The target was a LytTR family transcriptional regulator from Hymenobacter, possibly a single domain of it.

Target sequence: MESILLIAEKAALLPAFKESIQKVFPCGVITDQPGLTGFAVQIKGANRLYVDYYGTSLSVILGWTEDELALIAHHFPAGFHLYNIHYRSLETIKKVIIEVAASQKILIDNDFGTFLTANSFVSMLMRNPHWDWRNDNPRV

Starting nanobody, numbered sequentially along the chain: DVQLVESGGGLVQPGGSLRLSCAASESSFRLRTMAWYRQGPGEQRELVAVISHAGVTNYADSVKGRFTISRDNAKNMVYLLMSNLRPEDTAVYYCNRRLSGPWGQGTQVTVSS

Computed backbone of the complex, before any changes:
Amino acid sequence: MESILLIAEKAALLPAFKESIQKVFPCGVITDQPGLTGFAVQIKGANRLYVDYYGTSLSVILGWTEDELALIAHHFPAGFHLYNIHYRSLETIKKVIIEVAASQKILIDNDFGTFLTANSFVSMLMRNPHWDWRNDNPRV
Amino acid sequence: DVQLVESGGGLVQPGGSLRLSCAASESSFRLRTMAWYRQGPGEQRELVAVISHAGVTNYADSVKGRFTISRDNAKNMVYLLMSNLRPEDTAVYYCNRRLSGPWGQGTQVTVSS
């Protein structure tokens, strides 16, 4: 499984992420995790997502550049909250990101060298529908 | 499947130095943030250092000023230069991706007089 980080203003976005995922996958089965820190989604076949709230405790050693930290501070001057989605299917996570970006103000770190606002990330997806960020990084 | 092979561990005296190496087989290595972790006897695995794709480094407070993480993207290598070693640095050292992965076997570092 791969990870994608969502950086947001609010600590209580898991219900909103559930709504977005259910909209994209109406037949998906959601199971809450023990301790209410995350949830799993079973989609058709062996396709699963894991969505977790990480808090803010990891921010000091995540390898973000000064420019990336400045972008976070610009968008979230009162602080930020970190969420993670584990995924297997690239096509599944692309659909989820497009829907989440429409509903929430977030920054995205795809764990493969791309760090963007959600709007810029979705714009890149729309221009490059076959983008596989695990293998390339479209600069244009 | 990601394969990560750690090497360069050994027995060293306090105040000594070692250089650890990590060979990655993944073609997307240059795009990832890479990390060194360690696990001491009876301890949980802890993050020691990270290096981003852009070469930005961060360190745990316990190793700042003594350890240096670096990378060679042409060779798919990550390094940890450990200087002024202390007995509390005794651990198995692992390299991995920042947030995920299977773990390799690691490389043992023993600091003893």

All structures and binding outcomes here were predicted by computer, not measured.

Round 1 applied S28E+V50F to the starting nanobody, the initial reference. Binder S28, in CDR1, lay against target F112, and V50, in CDR2, against target I61. Predicted binding moved sharply downward. The variant could not be placed reliably on the target. A charge beside an aromatic ring or excess bulk beside I61 might have been responsible.

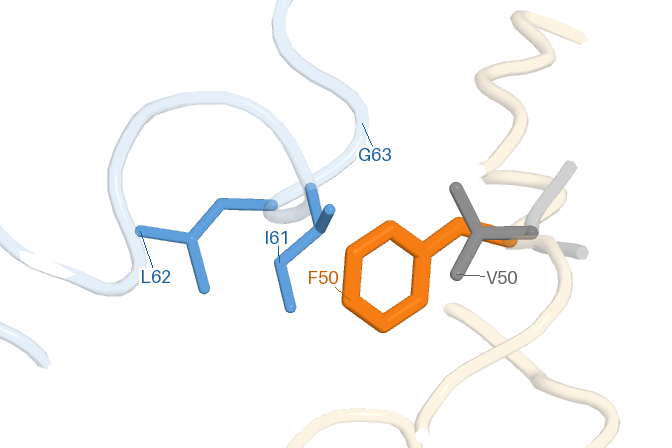
V50F near target I61, L62 and G63, with the old side chain gray, the new one orange and target residues blue. Dashes in these pictures mark polar contacts in a single prediction; the text follows the consensus of the predictions, so the two can differ.

Round 2 tested L31G+R98P. Binder L31 touched target F112 and shared a backbone hydrogen bond with G113. R98, in CDR3, rested on target L62, hydrogen-bonded to its backbone, and formed salt bridges with D109 and D111. The variant showed greatly reduced predicted binding, with no dependable pose. Glycine lacks leucine's nonpolar surface, and proline cannot supply arginine's charge.

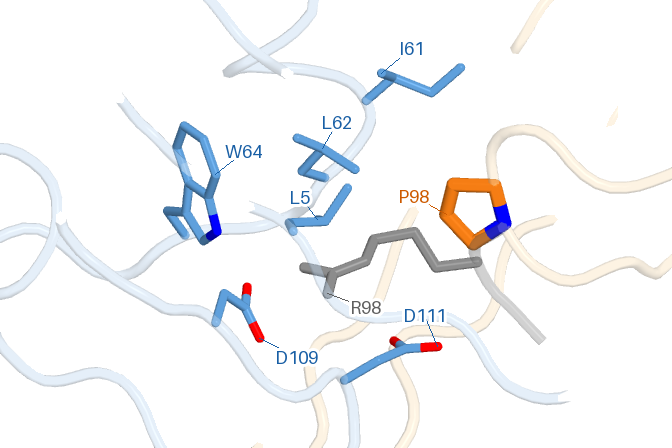
R98P near target L62, D109 and D111.

Round 3 combined S28G+R32K. Both original residues touched target F112, and R32 also paired with target E2. Against the reference, the computed outcome was negative, and the pose was uncertain. Lysine kept the charge, so the loss might have reflected arginine's shape or the flexibility glycine added.

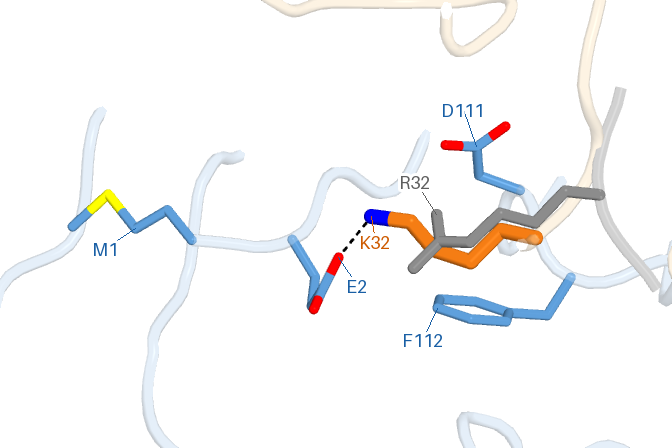
R32K near target E2, D111 and F112.

Round 4 made R97Q+R98E, replacing the CDR3 arginines that paired with target E2 and with D109 and D111, respectively. Binding afterward was predicted to be much weaker. No trustworthy complex emerged, and a glutamate facing those aspartates would probably have been repelled.

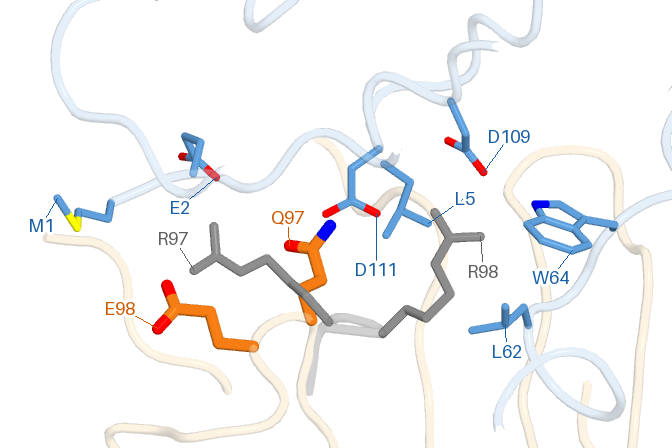
R97Q+R98E near target E2, D109 and D111.

Round 5 changed the same acid-facing arginines through R97K+R98I. The predicted effect was far weaker binding, again without a settled pose. Keeping a positive charge at 97 and a nonpolar surface at 98 was apparently insufficient.

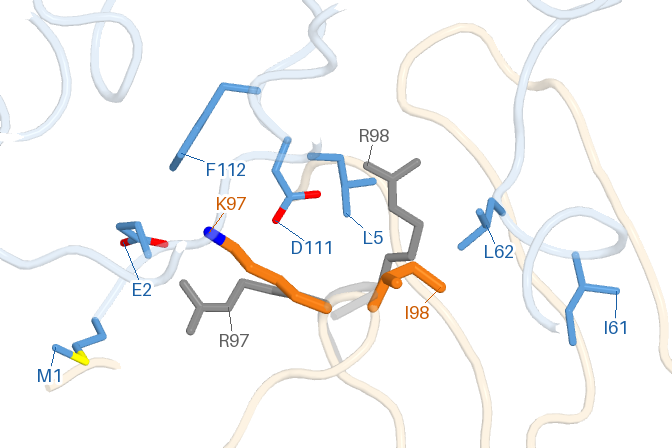
R97K+R98I near target E2, L62 and D111.

Round 6 introduced N58G+R98Y. Binder N58, in CDR2, touched target I61 and hydrogen-bonded to the G63 backbone, while R98 held target L62, D109 and D111. The predicted direction was steeply downward, and placement was unreliable. Both mutations removed side chains that bonded to this target loop's backbone, plausibly loosening the grip.

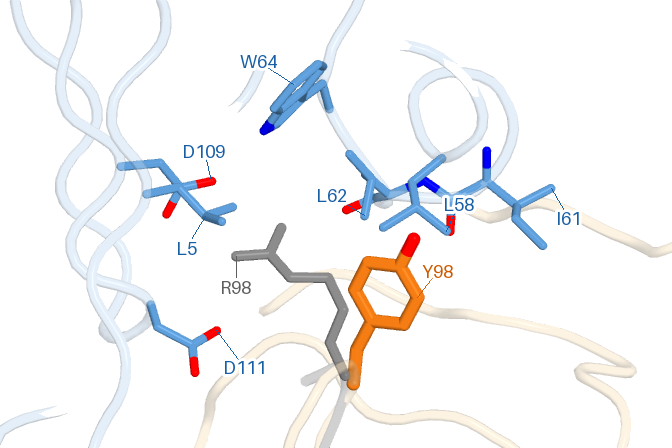
R98Y near target L62, D109 and D111.

Round 7 tried A54K+G101I. Binder A54, in CDR2, only grazed target T65, and G101, in CDR3, had no lasting contact. This variant showed improved predicted binding and became the reference. K54 settled against T65, while I101 touched target M1 and H86 and made a backbone hydrogen bond with M1. Binder R32 also gained bonds to target D111, and V50 reached target L62. Larger side chains probably filled unused space, though their separate contributions were unknown.

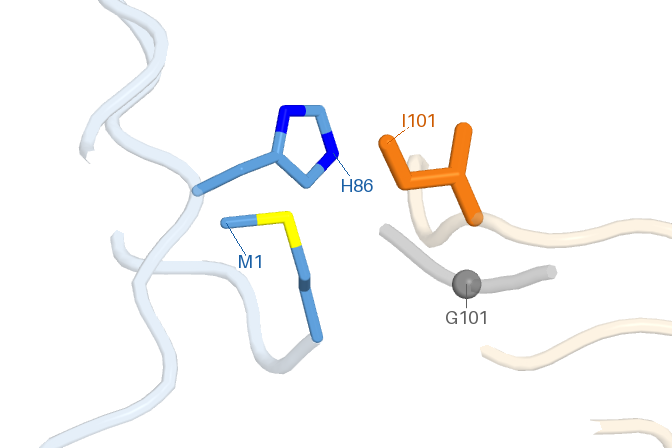
G101I near target M1 and H86.

Round 8 tested R30L+S52D+R98M. Binder R30, in CDR1, hydrogen-bonded to the target D136 backbone, S52 skimmed target G63, and R98 retained its hold on L62 and the aspartates. The computed outcome was strongly negative relative to the new reference, with no credible pose. Removing positive charges while adding a negative one probably suited this acidic surface poorly.

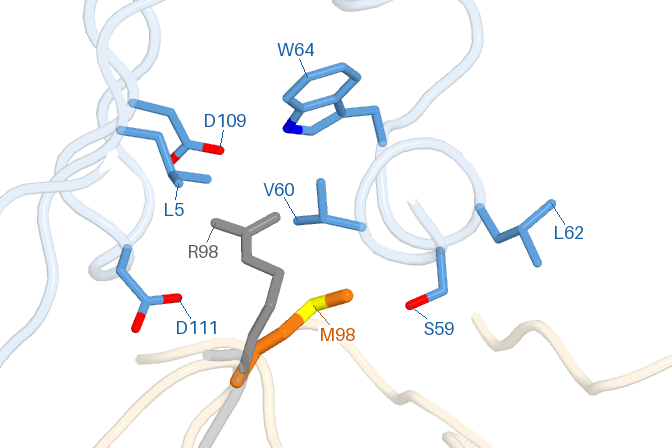
R98M near target L62, D109 and D111.

Round 9 made S28R+R97Y. Binder S28 touched target F112 and bonded to the R134 backbone, and R97 paired with target E2. Predicted binding was about the same, so the reference stayed. R28 kept serine's interactions and added contact with the target's R134 and N135, while Y97 made no persistent contact. Either the R97 salt bridge was dispensable or gains at 28 offset its loss.

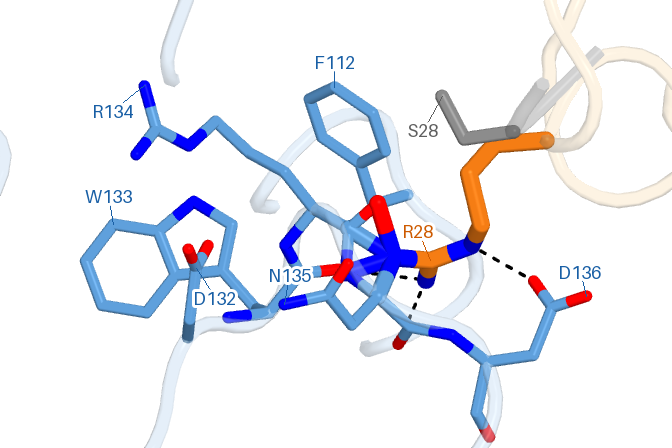
S28R near target F112, R134 and N135.

Round 10 combined R30L+R32I+N58E. Binder R30 bonded to the target D136 backbone, R32 engaged target E2, D111 and F112, and N58 engaged I61 and G63. Binding was predicted to weaken. L30 lost contact, I32 kept only F112, and E58 kept only I61. Binder R97 picked up D111 and F112, but this apparently did not repay the lost hydrogen bonds and salt bridges.

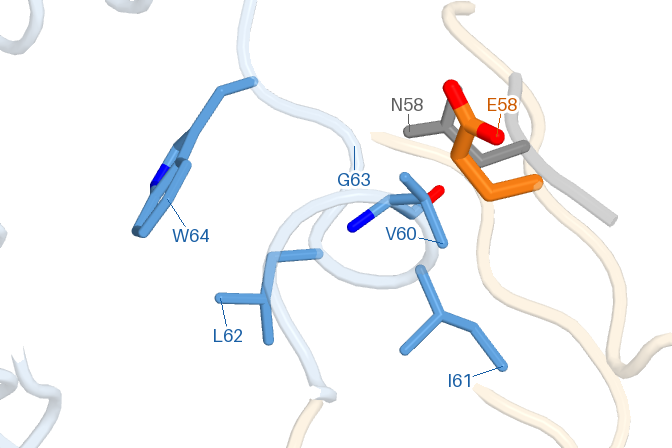
N58E near target I61, L62 and G63.

Round 11 introduced L31W+V56Q+R98L. Binder L31 lay against target F112 and D136, V56 against T65, and R98 between L62 and the aspartates. Predicted binding fell steeply, and the complex was poorly defined. Losing R98 fitted the earlier pattern, leaving the effects of tryptophan and glutamine unclear.

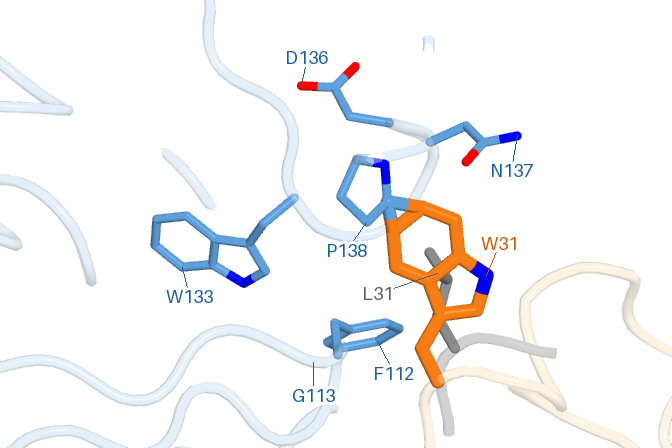
L31W near target F112, D136 and N137.

Round 12 tested L31V+T33N+R98Q. Binder L31 and R98 had those same partners, while T33 lightly brushed target L62 and D111. The variant showed much lower predicted binding and no reliable placement. Glutamine can donate hydrogen bonds but cannot form salt bridges, which may have mattered alongside the shorter side chain at 31.

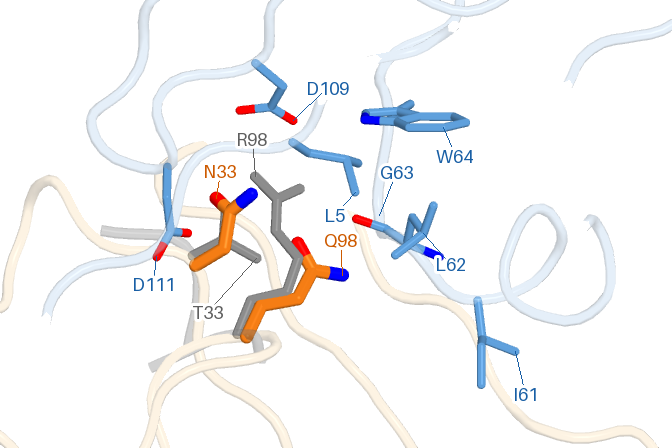
T33N+R98Q near target L62, D109 and D111.

Round 13 made S52N+R97G. Binder S52 was in marginal contact with target G63, and R97 paired with E2. Compared with the reference, the computed outcome was unfavorable. The pose shifted, with N52 meeting target T65 and G97 making no steady interaction. Binder S28 lost target F112 and R134, and R32 lost its bond to the D111 backbone. Since round 9 had tolerated losing R97, glycine's flexibility or asparagine's bulk seemed a likelier cause than charge alone.

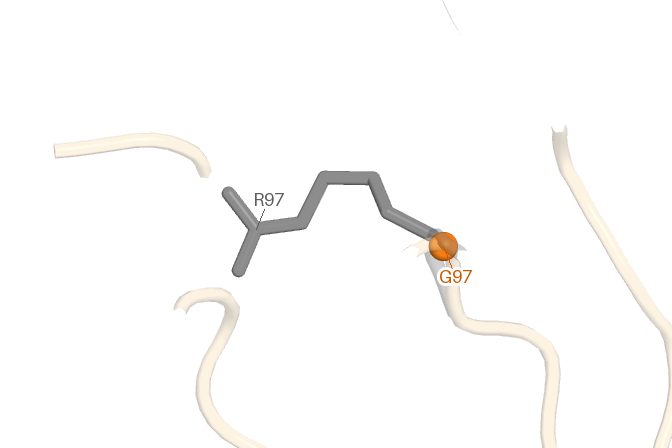
R97G, with no target residue close enough to be drawn.

Round 14 tried R30G+T33S. Binder R30 bonded to the target D136 backbone, and T33 grazed L62 and D111. Modelled binding was far weaker. G30 lost contact and S33 only brushed D111. Binder L31 also let go of D136, and R32 of D111, suggesting that the replaced residues had helped position CDR1.

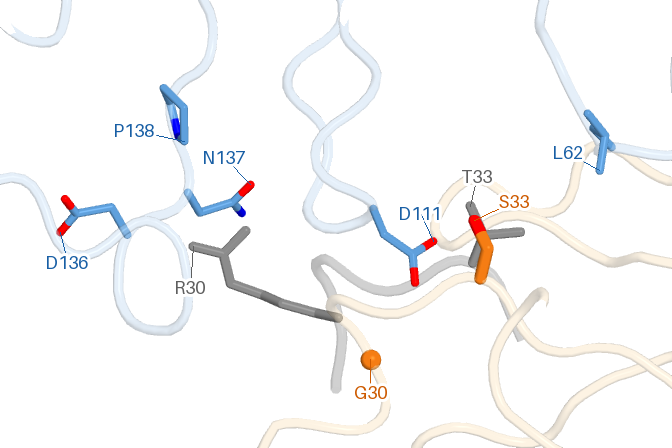
R30G+T33S near target L62, D111 and D136.

Round 15 combined H53N+T57I+S100G. Binder H53 rested on target G113, T57 had no regular partner, and S100 skimmed target M1, S3, H86 and D111. The predicted effect was stronger binding, and the variant became the reference. The new residues contributed little directly: N53 grazed F112 and G113, G100 grazed H86, and I57 stayed clear. However, binder K54 gained a salt bridge with target E68 and both touched and hydrogen-bonded to G113, although CDR1 lost some contacts with F112, D136 and D111. The smaller residue at 53 may have made room for the lysine.

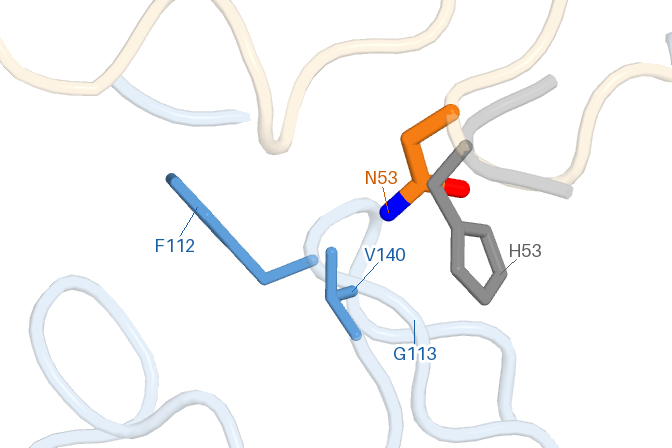
H53N near target F112 and G113.

Round 16 tested L31I+N58M. Binder L31 now touched target F112 and N137, while N58 still engaged I61 and the G63 backbone. Predicted binding moved far downward. I31 kept only F112, M58 touched target V60 and I61 without the hydrogen bond, and binder I101 lost contact with target Y50. Extra nonpolar contact apparently could not replace asparagine's amide, leucine's shape, or both.

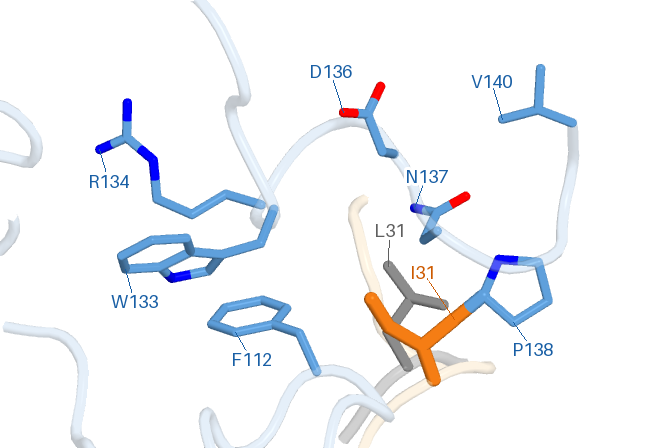
L31I near target F112 and N137.

Round 17 introduced N53H+Y59G+R98K. Binder N53 brushed target F112 and G113, Y59 had no stable contact, and R98 engaged target L5, L62, D109 and D111. The variant showed reduced predicted binding. K98 retained only the D109 salt bridge, and G59 stayed out of contact. H53 returned to G113 and CDR1 regained some contacts, but binder K54 lost E68 and G113, consistent with competition between positions 53 and 54. The drop was milder than with other replacements of R98, suggesting that charge supplied part of arginine's value.

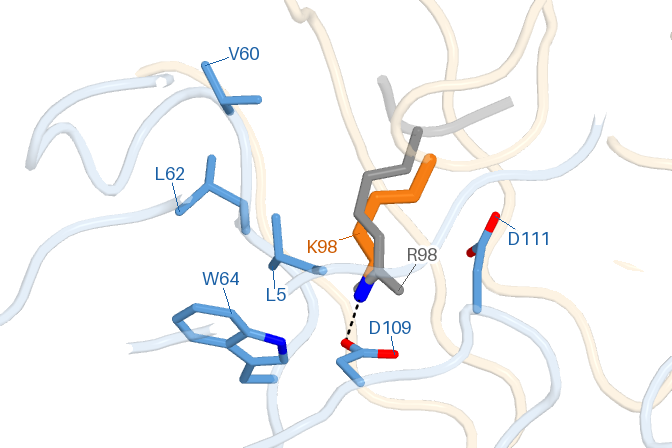
R98K near target L5, L62, D109 and D111.

Round 18 made S52N+N58V+L99Y. Binder S52 touched target G63, and N58 engaged I61 and G63. L99 lay against target L5, Y54 and N84, with its backbone bonded to H86. The computed outcome was heavily negative. N52 bonded to the G63 backbone and V58 touched L62, while Y99 traded N84 for V60 and added bonds to the target V60 and I61 backbone. Binder S28 regained F112, but K54 lost T65 and G113. The new bonds apparently did not compensate for disturbing CDR2.

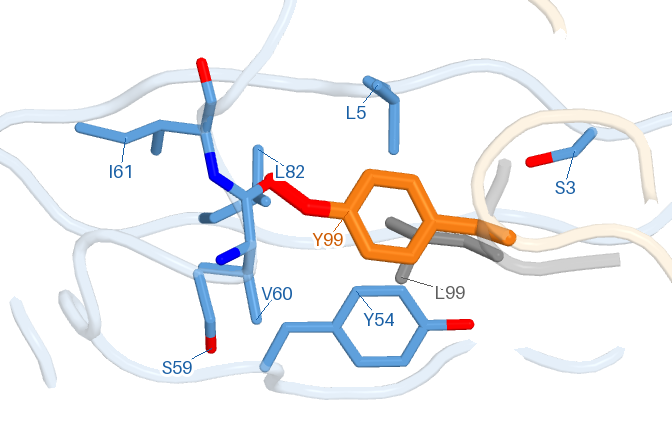
L99Y near target L5, Y54, V60 and I61.

The best design was the round 15 variant, carrying H53N+A54K+T57I+S100G+G101I. Its predicted binding was far better than the start's, although its interface was only moderately certain.

Final sequence: DVQLVESGGGLVQPGGSLRLSCAASESSFRLRTMAWYRQGPGEQRELVAVISNKGVINYADSVKGRFTISRDNAKNMVYLLMSNLRPEDTAVYYCNRRLGIPWGQGTQVTVSS

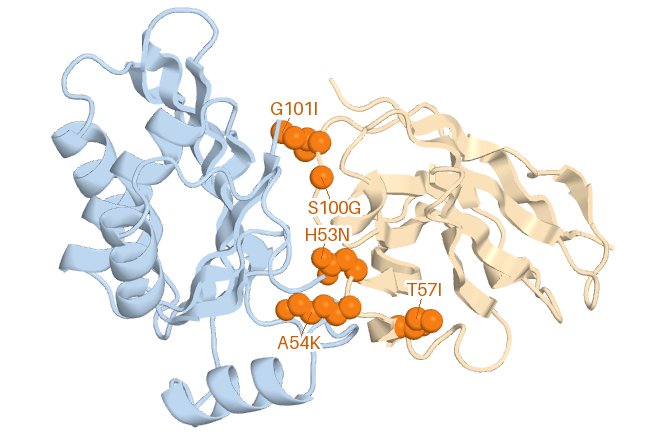
The final complex, with the target pale blue, the binder pale orange and side chains that differ from the start as orange spheres.

Because mutations always came in groups, the lessons for single positions remained inferences. Above all, the predictions favored arginine at binder 98, offering charge to target D109 and D111, a hydrogen bond to the L62 backbone, and nonpolar contact with L5 and L62. They also favored positive side chains facing the other target acids, with R32 at E2 and K54 at E68, while R97 appeared more replaceable. Nonpolar contact came from binder L31 at target F112, V56 at G63 through T65, L99 at L5 and Y54, and I101 at M1, Y50 and H86. Asparagine suited binder 58, where it bonded to the target G63 backbone, and compact residues suited 52 and 53.

The predictions disfavored added acidic residues, glycine at interface positions in CDR1, and replacement of R30, L31, N58 or R98, even with a similar side chain. They favored keeping those residues and building out from positions that made little contact.